# Editing a minibinder against a RelE/ParE family toxin

The target was a type II toxin-antitoxin system toxin of the RelE/ParE family, from Bacteroidota. Its binding site spanned two helices and an adjoining strand, with hydrophobic side chains bordered by charged ones.

Target sequence: MYSLNIRLLAKEDIQEIVDYYDEKVPTVTDKFLTALFSDIELLKKNPLLFEKKYRDTRVRFMKHFPFGVHYRLVNNKVEILAVLHTSRNPKIWEER

Starting 82-residue binder: NKFRRIRRRVVMLMLRFLEIKDSPDSTDEEDEEFEEEMEDALDEVDKMLEEEDDEDTGTPVKFRKMLREALAVLRKRRKKRR

Computed backbone of the complex, before any changes:
Amino acid sequence: MYSLNIRLLAKEDIQEIVDYYDEKVPTVTDKFLTALFSDIELLKKNPLLFEKKYRDTRVRFMKHFPFGVHYRLVNNKVEILAVLHTSRNPKIWEER
Amino acid sequence: NKFRRIRRRVVMLMLRFLEIKDSPDSTDEEDEEFEEEMEDALDEVDKMLEEEDDEDTGTPVKFRKMLREALAVLRKRRKKRR
């Protein structure tokens, strides 16, 4: 089990997604959060499960939502860097 | 925009819970302070549920469930540390 840190910008990403779904259908927000929390718990246990996509950053693509959880593993710590829509240009990911 | 404020608070608390629940690094004082924040949020959710006229919304009930389950984990963790 690795320690976890969620960067402020990643928390802001999550809040933006929550705001978006809450404007449309709040029950979808509930499903998104359940899936997100489950994915984060998976990363705490198995951070090497997904391959690096750019530099030292790995991406877990959520199964039922169009978002990727961008993270890195440094010194036995899992750091969540961003939660971004999968249709965005990968070069934008690298600027985060 | 009471719902939005409470949703944002619940999300933030749950993200902190994920960071803390398996961490060995927090002090009893930090854990107690966090539990108080969760208790305050739970009170706010309960108040929101009382103010809605028999609204059968599942979402505020889910806030309550998530917070209660997280709080139970934190209380159990702190008891073991004593």
């Amino acid at each position: 089990m690795y320690s976890l840190n969620i960067r402020l910008l990643a928390k802001e990403d999550i809040q933006e997604i929550v705001d978006y779904y809450d404007e449309k259908v709040p029950t979808v927000t509930d499903k998104f959060l359940t899936a997100l929390f489950s994915d984060i718990e998976l990363l705490k246990k198995n951070p090497l499960l997904f391959e690096k996509k750019y530099r030292d950053t790995r991406v877990r693509f959520m199964k039922h939502f169009p978002f990727g959880v961008h993270y890195r593993l440094v010194n036995n710590k899992v750091e969540i860097l961003a939660v971004l829509h999968t249709s965005r240009n990968p070069k934008i990911w690298e600027e985060r | 925009n009471k719902f939005r404020r409470i949703r944002r608070r619940v999300v933030m608390l749950m993200l902190r819970f994920l960071e803390i629940k398996d961490s060995p690094d927090s002090t009893d004082e930090e854990d107690e302070e966090f539990e108080e924040e969760m208790e305050d949020a739970l009170d706010e959710v309960d108040k929101m549920l009382e103010e809605e006229d028999d609204e059968d919304t599942g979402t505020p009930v889910k806030f309550r469930k998530m917070l209660r389950e997280a709080l139970a984990v934190l209380r159990k963790r702190r008891k073991k540390r004593r």

Nothing was measured in a lab: all structures and effects were computed predictions. Each variant was built on, and compared with, the best design so far, called the reference. Edits always refer to binder residues.

## Phe3Gln/Leu15Phe/Leu18Phe/Asp22Pro

In the binder's first helix, Phe3 grazed target Pro26, Leu15 lay against target Ile6, Lys11, Ile14 and Phe37, and Leu18 against target Phe37, Ile40 and Glu41. In the following loop, Asp22 paired with target Lys44. The variant was flagged for a large predicted affinity loss. The pose shifted, Phe15 lost target Phe37, and Pro22 made no steady contact. Added bulk and the missing salt bridge may both have contributed.

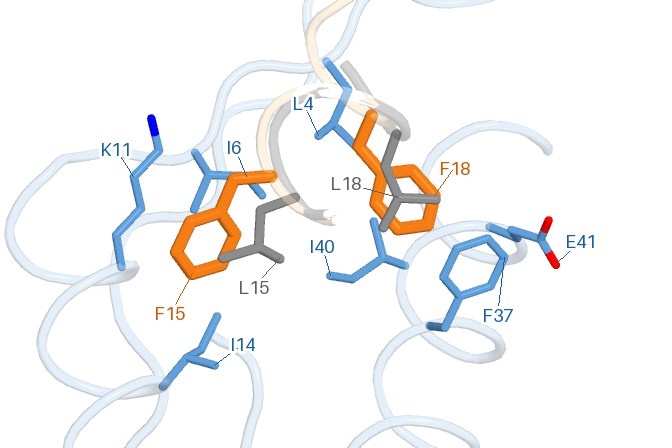
Leu18Phe and Leu15Phe near target Ile6, Phe37 and Ile40, with old side chains gray, new ones orange and target residues blue. These views use one predicted model apiece and draw its polar contacts as dashes; the discussion ignores those that don't recur across predictions.

## Arg7Phe/Leu15Ala/Lys21Glu/Thr59Ser

Binder Arg7 formed salt bridges with target Asp22 and Asp30 and hydrogen-bonded to the target's Pro26 backbone. Leu15 occupied the hydrophobic patch, Lys21 paired with target Glu41, and third-helix Thr59 bonded to target Asp30. The resulting binder was predicted to be far looser than the reference. The model could not place it reliably, plausibly because two positive charges facing target acids were gone.

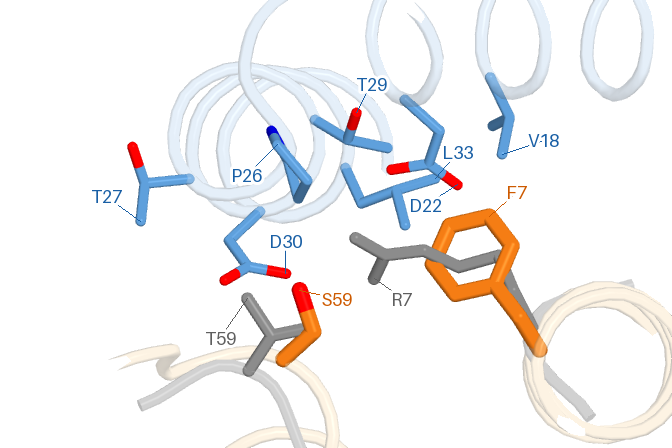
Arg7Phe and Thr59Ser, overlaid on the reference pose, near target Asp22, Pro26 and Asp30.

## Phe3Lys/Arg4Lys/Glu19Trp/Lys62Arg

Binder Glu19 lay along the target's Leu4–Ile6 strand, bonding to the Ile6 backbone and pairing with target Lys11. Phe3 was peripheral, Arg4 paired with target Asp19, and Lys62 touched target Asp30. Once edited, the binder was expected to grip far more loosely. Trp19 held only the target's Leu4 backbone, and Arg62 gained a salt bridge to target Asp30 while Arg7 lost its own. Tryptophan probably could not replace the acid's pairing.

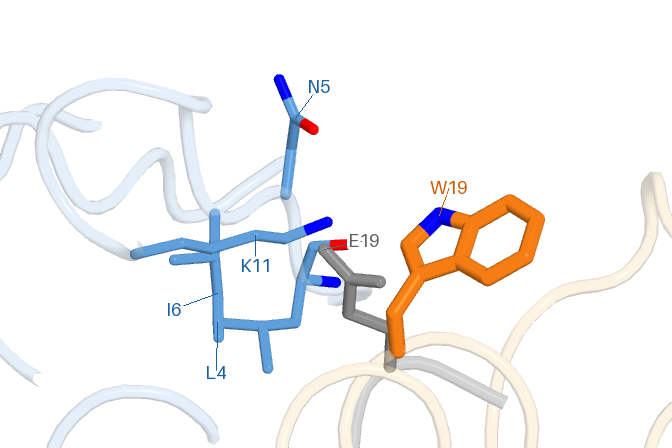
Glu19Trp beside target Leu4, Ile6 and Lys11.

## Leu15Ile/Glu19Arg/Asp22Thr/Met66Thr

Binder Leu15 touched the hydrophobic patch, Glu19 and Asp22 paired with target Lys11 and Lys44, and Met66 brushed target Phe37. These edits appeared to impair predicted binding severely. Arg19 hardly reached the strand, and Thr22 only rested against target Lys44. Losing both acids opposite lysines was a likely cause.

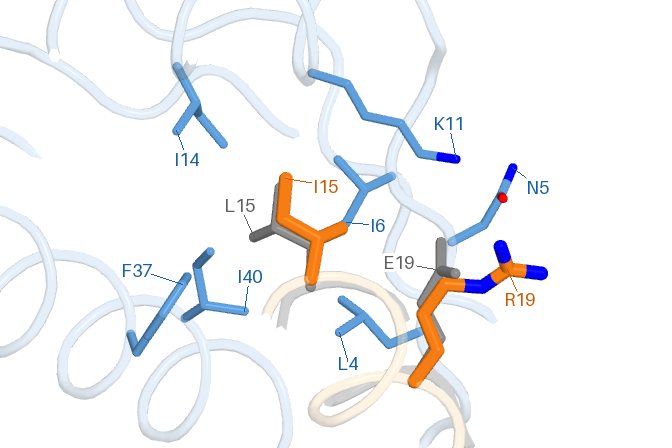
Leu15Ile and Glu19Arg near target Ile6, Lys11 and Ile14.

## Arg8Gln/Met14Leu/Leu18Ile/Lys21Arg

Binder Arg8 contacted target Gln15 and Asp19, Met14 and Leu18 shared target Phe37, and Lys21 paired with target Glu41. The prediction flagged a large affinity loss. Gln8 reduced the salt bridge with target Asp19 to a hydrogen bond, Ile18 lost target Ile40 and Glu41, and Arg7 lost target Pro26 and Asp30. Individually modest edits may together have unsettled the helix.

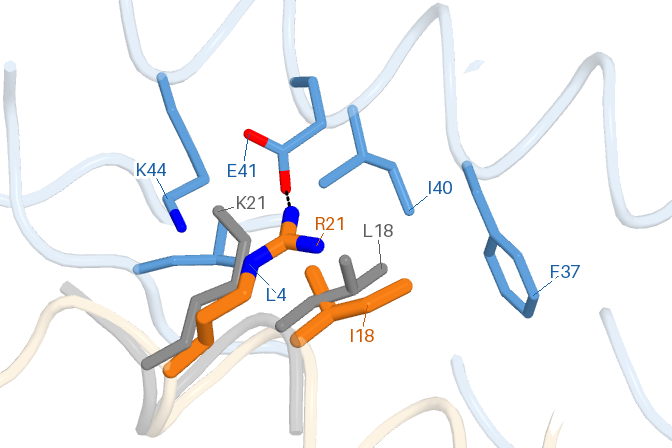
Leu18Ile and Lys21Arg near target Phe37, Ile40 and Glu41.

## Arg4Tyr/Glu19His/Lys21Arg/Lys62Pro

Binder Arg4, Glu19 and Lys21 paired with target Asp19, Lys11 and Glu41 respectively, and Lys62 touched target Asp30. The variant was modelled as a much looser binder. Only Arg21 kept its salt bridge, and Pro62 had no steady contact. Besides the lost charge pairs, proline may have strained the third helix.

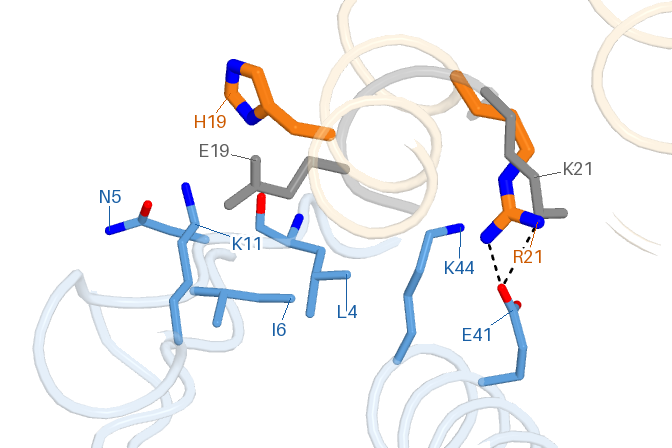
Glu19His and Lys21Arg near target Lys11, Glu41 and Lys44.

## Met12Gly/Asp22Ala

Binder Met12 skimmed target Gln15, while Asp22 touched target Met1 and paired with target Lys44. With these edits, the expected grip was looser. Ala22 settled against target Ser3, Leu4 and Lys44 but could form no salt bridge. Glycine may also have destabilized the helix.

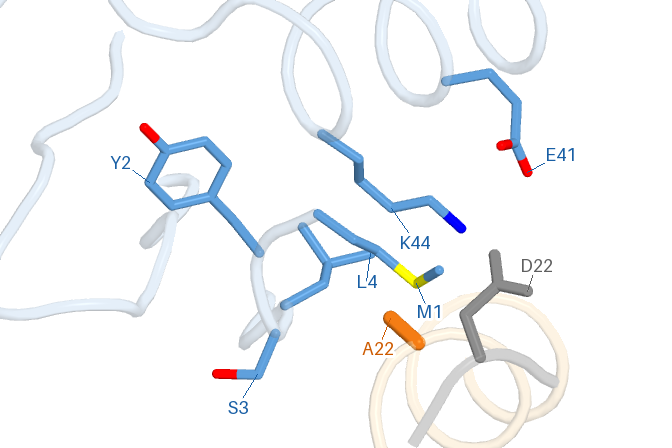
Asp22Ala near target Ser3, Leu4 and Lys44.

## Phe3Met/Glu19Asn

Binder Phe3 grazed target Asp22 and Pro26, and Glu19 held the target's strand and Lys11. The pair appeared to impair predicted binding greatly. Met3 made no steady contact. Asn19 kept the target's Ile6 backbone bond but not the salt bridge, suggesting that hydrogen bonding alone was insufficient.

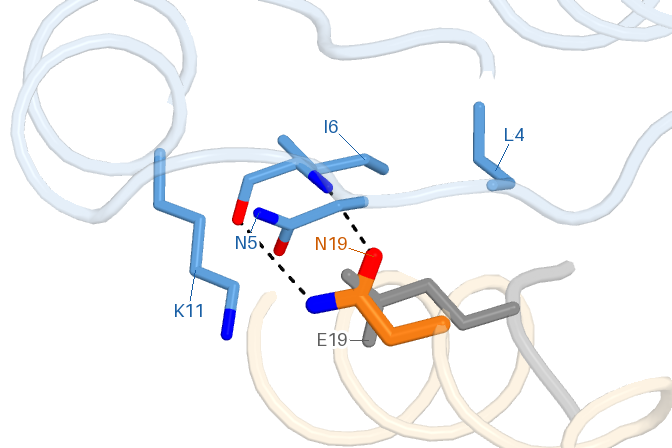
Glu19Asn beside target Asn5, Ile6 and Lys11.

## Arg4Gly/Met66Ala

Binder Arg4 paired with target Asp19, and Met66 brushed target Phe37. The flag was for a predicted affinity loss. Neither new residue held a contact, and Arg7 lost target Pro26. Glycine's flexibility may have mattered more than the lost salt bridge.

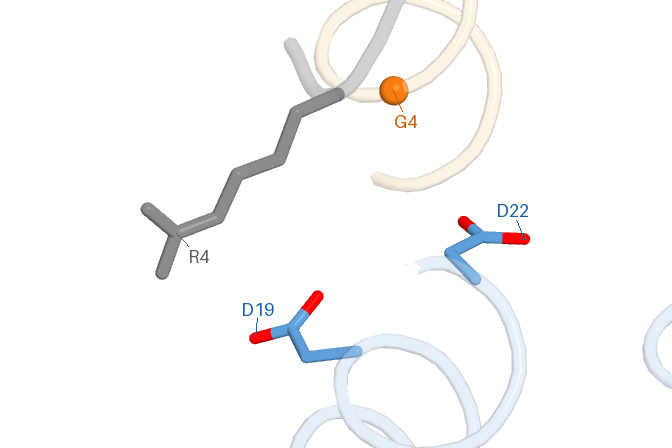
Arg4Gly near target Asp19 and Asp22.

## Arg7Met/Leu15Asn/Glu19Asn/Asp22Gln

Binder Arg7 bridged target Asp22 and Asp30, Leu15 met the hydrophobic patch, and Glu19 and Asp22 paired with target lysines. This binder was computed to be far looser. No dependable pose emerged, probably because charge pairs had been removed at both ends of the helix.

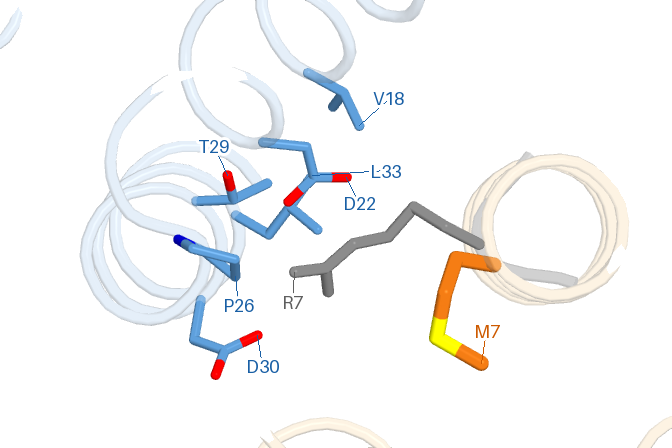
Arg7Met, overlaid on the reference pose, near target Asp22, Pro26 and Asp30.

## Arg8Val/Glu19Ser

Binder Arg8 contacted target Gln15 and Asp19, and Glu19 held the target's strand and Lys11. After these edits, a far looser grip was predicted. The binder shifted, with Val8 on target Val18 and Ser19 on target Leu4. Short, neutral side chains apparently could not keep the helix in register.

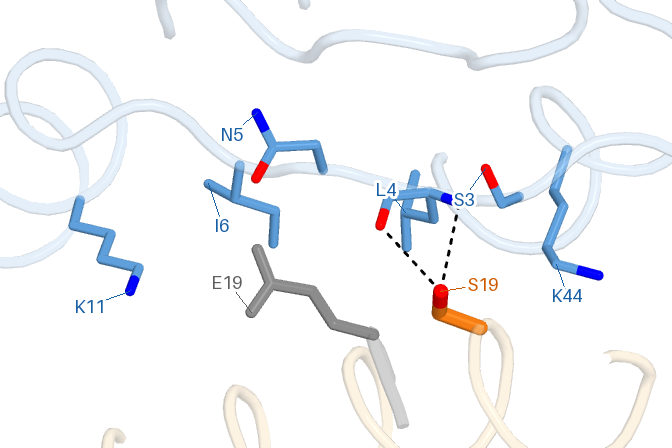
Glu19Ser near target Leu4, Ile6 and Lys11.

## Thr59Ser/Phe63Gln

In the binder's third helix, Thr59 bonded to target Asp30, and Phe63 had no steady target contact. The edits appeared to improve predicted binding, and the variant became the reference. Ser59 kept its bond and added another to the target's Pro26 backbone, while Gln63 made no steady contact. The smaller hydroxyl side chain may have fitted better, though neither edit was tested alone.

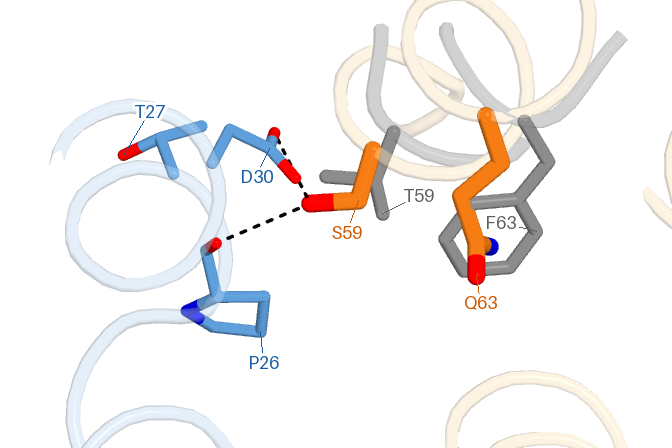
Thr59Ser and Phe63Gln with target Pro26, Thr27 and Asp30.

## Phe3Glu/Arg7Leu/Leu15Asp/Gly58Gln

In the new reference, Phe3 rested on target Asp22 and Pro26, Arg7 bridged the target's acids, Leu15 touched target Ile6, Lys11 and Ile14, and Gly58 grazed target Asp30. A large predicted affinity loss was flagged. The binder had no reliable placement. Removing arginine while adding acids beside acidic and hydrophobic surfaces was a plausible cause.

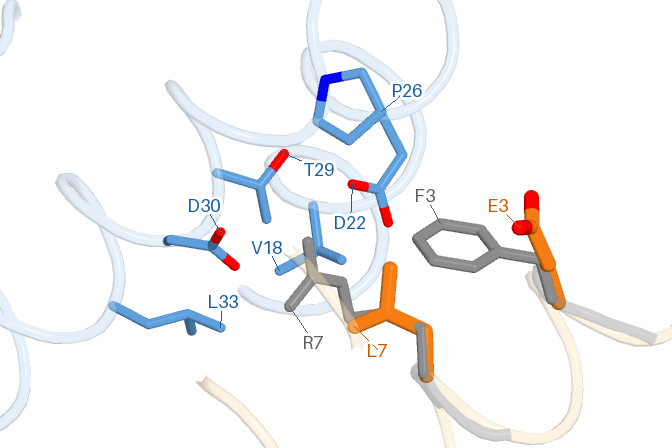
Arg7Leu and Phe3Glu, overlaid on the reference pose, near target Asp22, Pro26 and Asp30.

## Val11Thr/Leu15Asn/Leu18Phe/Met66Leu

Binder Val11 touched target Gln15, Val18 and Leu33, Leu15 lay against target Ile6 and Ile14, and Leu18 and Met66 shared target Phe37. The variant was predicted to bind about as tightly as the reference and was not kept. Thr11 retained only target Gln15, Asn15 and Phe18 both touched target Phe37, and Leu66 lost contact. Arg4 also lost its salt bridge. The middle of the interface seemed tolerant, at least in this combination.

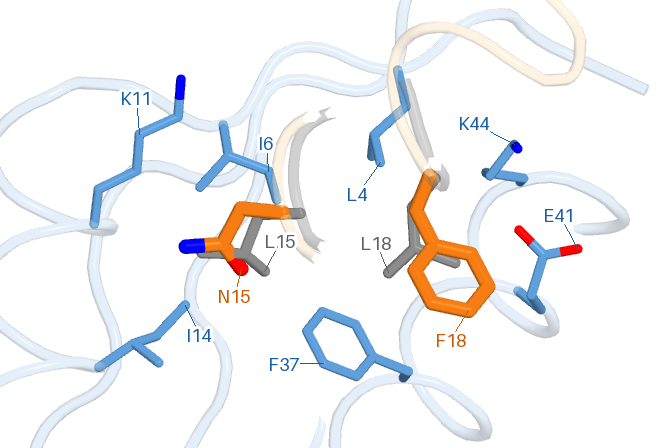
Leu18Phe and Leu15Asn near target Ile6, Lys11 and Phe37.

## Met12Asp/Met14Leu/Asp28Leu/Gly58Lys

Binder Met12 touched target Lys11, Met14 lay on target Phe37, second-helix Asp28 had no steady contact, and Gly58 grazed target Asp30. Once these edits were made, the expected grip was tighter, and all were carried into the new reference. Lys58 reached target Thr27, Leu14 kept target Phe37, Asp12 skimmed target Gln15, and Leu28 stayed off the interface. Ser59 now rested on target Pro26 without bonding to it. Replacing glycine may have steadied the third helix, but the credit could not be assigned.

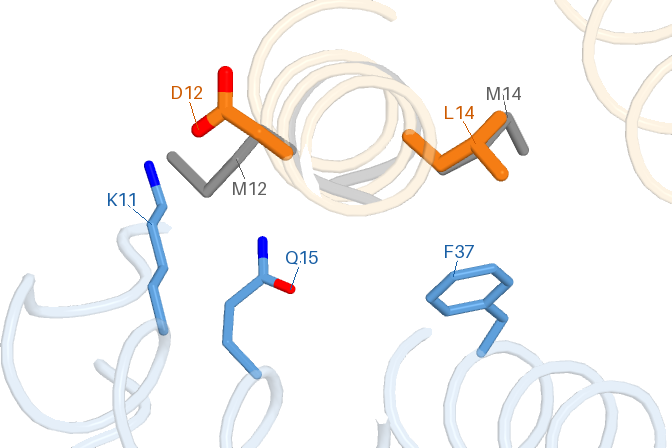
Met14Leu and Met12Asp near target Lys11, Gln15 and Phe37.

## Leu15Val/Glu19Leu/Ser59His/Lys62His

Binder Leu15 and Glu19 both contacted target Ile6 and Lys11, while Ser59 and Lys62 met target Asp30. The edits appeared to impair predicted binding. Val15 touched target Lys11 and Phe37, and His62 kept target Asp30. Leu19 lay along the strand without polar bonds and His59 lost contact, suggesting that packing could not replace those bonds.

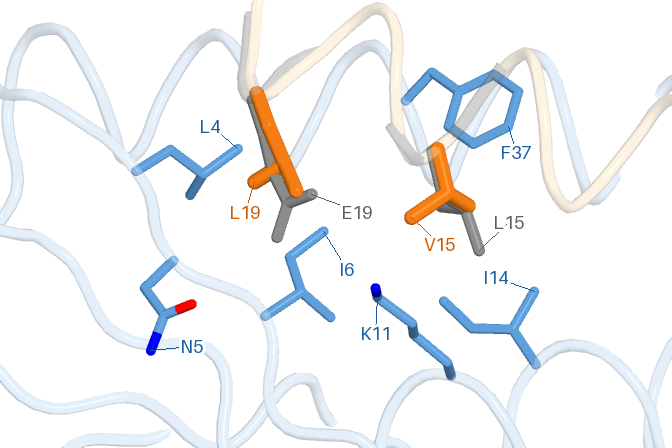
Glu19Leu and Leu15Val near target Leu4, Ile6 and Lys11.

## Glu19Arg/Ser59Thr

Binder Glu19 held the target's strand and Lys11, and Ser59 contacted target Pro26 and Asp30. The variant drew a flag for predicted affinity loss. Arg19 touched only target Leu4, and Thr59 scarcely reached target Asp30. A positive charge probably suited the neighborhood of target Lys11 poorly.

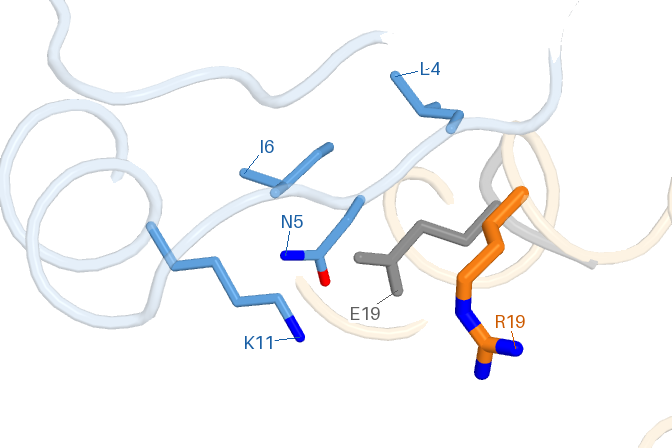
Glu19Arg beside target Leu4, Ile6 and Lys11.

## Lys47Ala/Asp56Glu

Neither binder Lys47, in the second helix, nor Asp56, in a loop, steadily touched the target. The result was modelled as about as tight as the reference, which was retained. Both new residues also stayed off the interface, which likely explained the indifference.

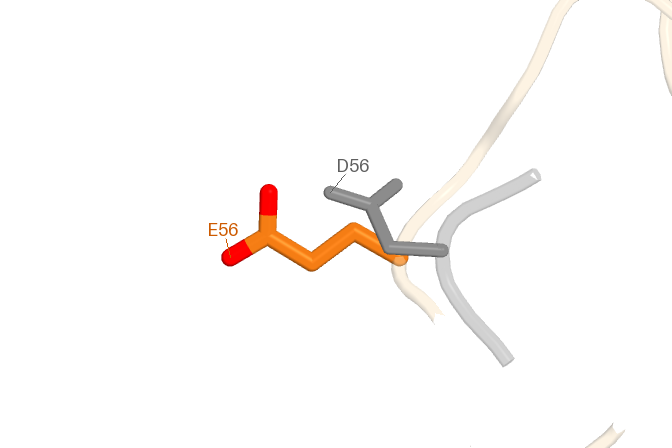
Asp56Glu, with no target residue close enough to draw.

## Phe3Leu/Leu14Phe/Glu19Arg/Lys21Arg

Binder Phe3 rested on target Asp22 and Pro26, Leu14 on target Phe37, and Glu19 and Lys21 paired with target Lys11 and Glu41. So edited, the binder was expected to grip far more loosely. Phe14 and Arg21 preserved their contacts, but Leu3 lost its own and Arg19 kept only target Leu4. Charge reversal at position 19 was again a likely contributor.

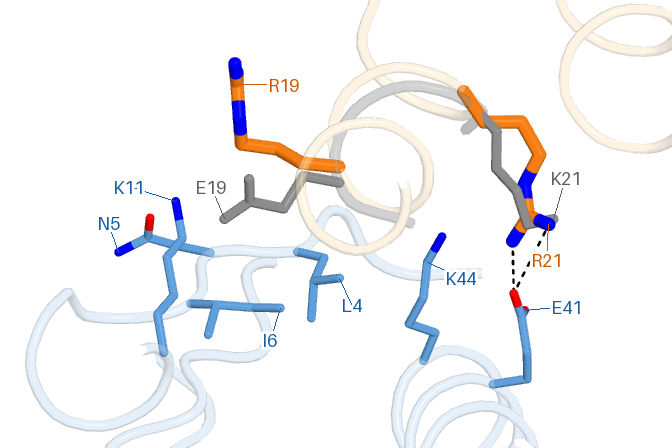
Glu19Arg and Lys21Arg near target Lys11, Glu41 and Lys44.

## The final design

The best design carried Met12Asp/Met14Leu/Asp28Leu/Gly58Lys/Thr59Ser/Phe63Gln. It had a confidently modelled interface and was predicted to bind better than the start.

Final sequence: NKFRRIRRRVVDLLLRFLEIKDSPDSTLEEDEEFEEEMEDALDEVDKMLEEEDDEDTKSPVKQRKMLREALAVLRKRRKKRR

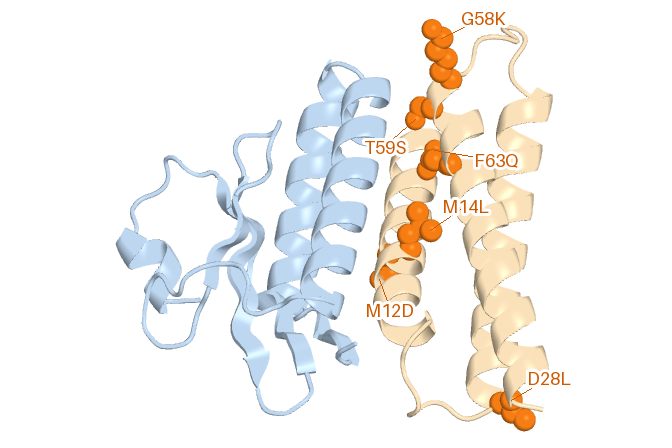
The final complex, with the target pale blue, the binder pale orange and side chains that differ from the start as orange spheres.

## What the predictions favored

The predictions favored a first helix held by complementary charges at both ends. Binder Arg7 served target Asp22, Asp30 and the Pro26 backbone, while Glu19 served target Lys11 and the Ile6 backbone. Arg8, Lys21 and Asp22 added pairs with target Asp19, Glu41 and Lys44. Every variant replacing one of these five binder residues fared worse, although none was changed alone.

Between the ends, the best design placed aliphatic side chains at binder positions 11, 14, 15 and 18 against target Val18, Leu33, Ile14, Phe37 and Ile40, and this region allowed some substitution. Nearby, Phe3 covered target Pro26, while the third helix offered a small hydroxyl side chain at 59 and lysines at 58 and 62 around target Thr27 and Asp30.

The predictions argued against neutralizing or reversing the anchoring charges, trading their polar bonds for hydrophobic bulk, and introducing glycine or proline into the contacting helices.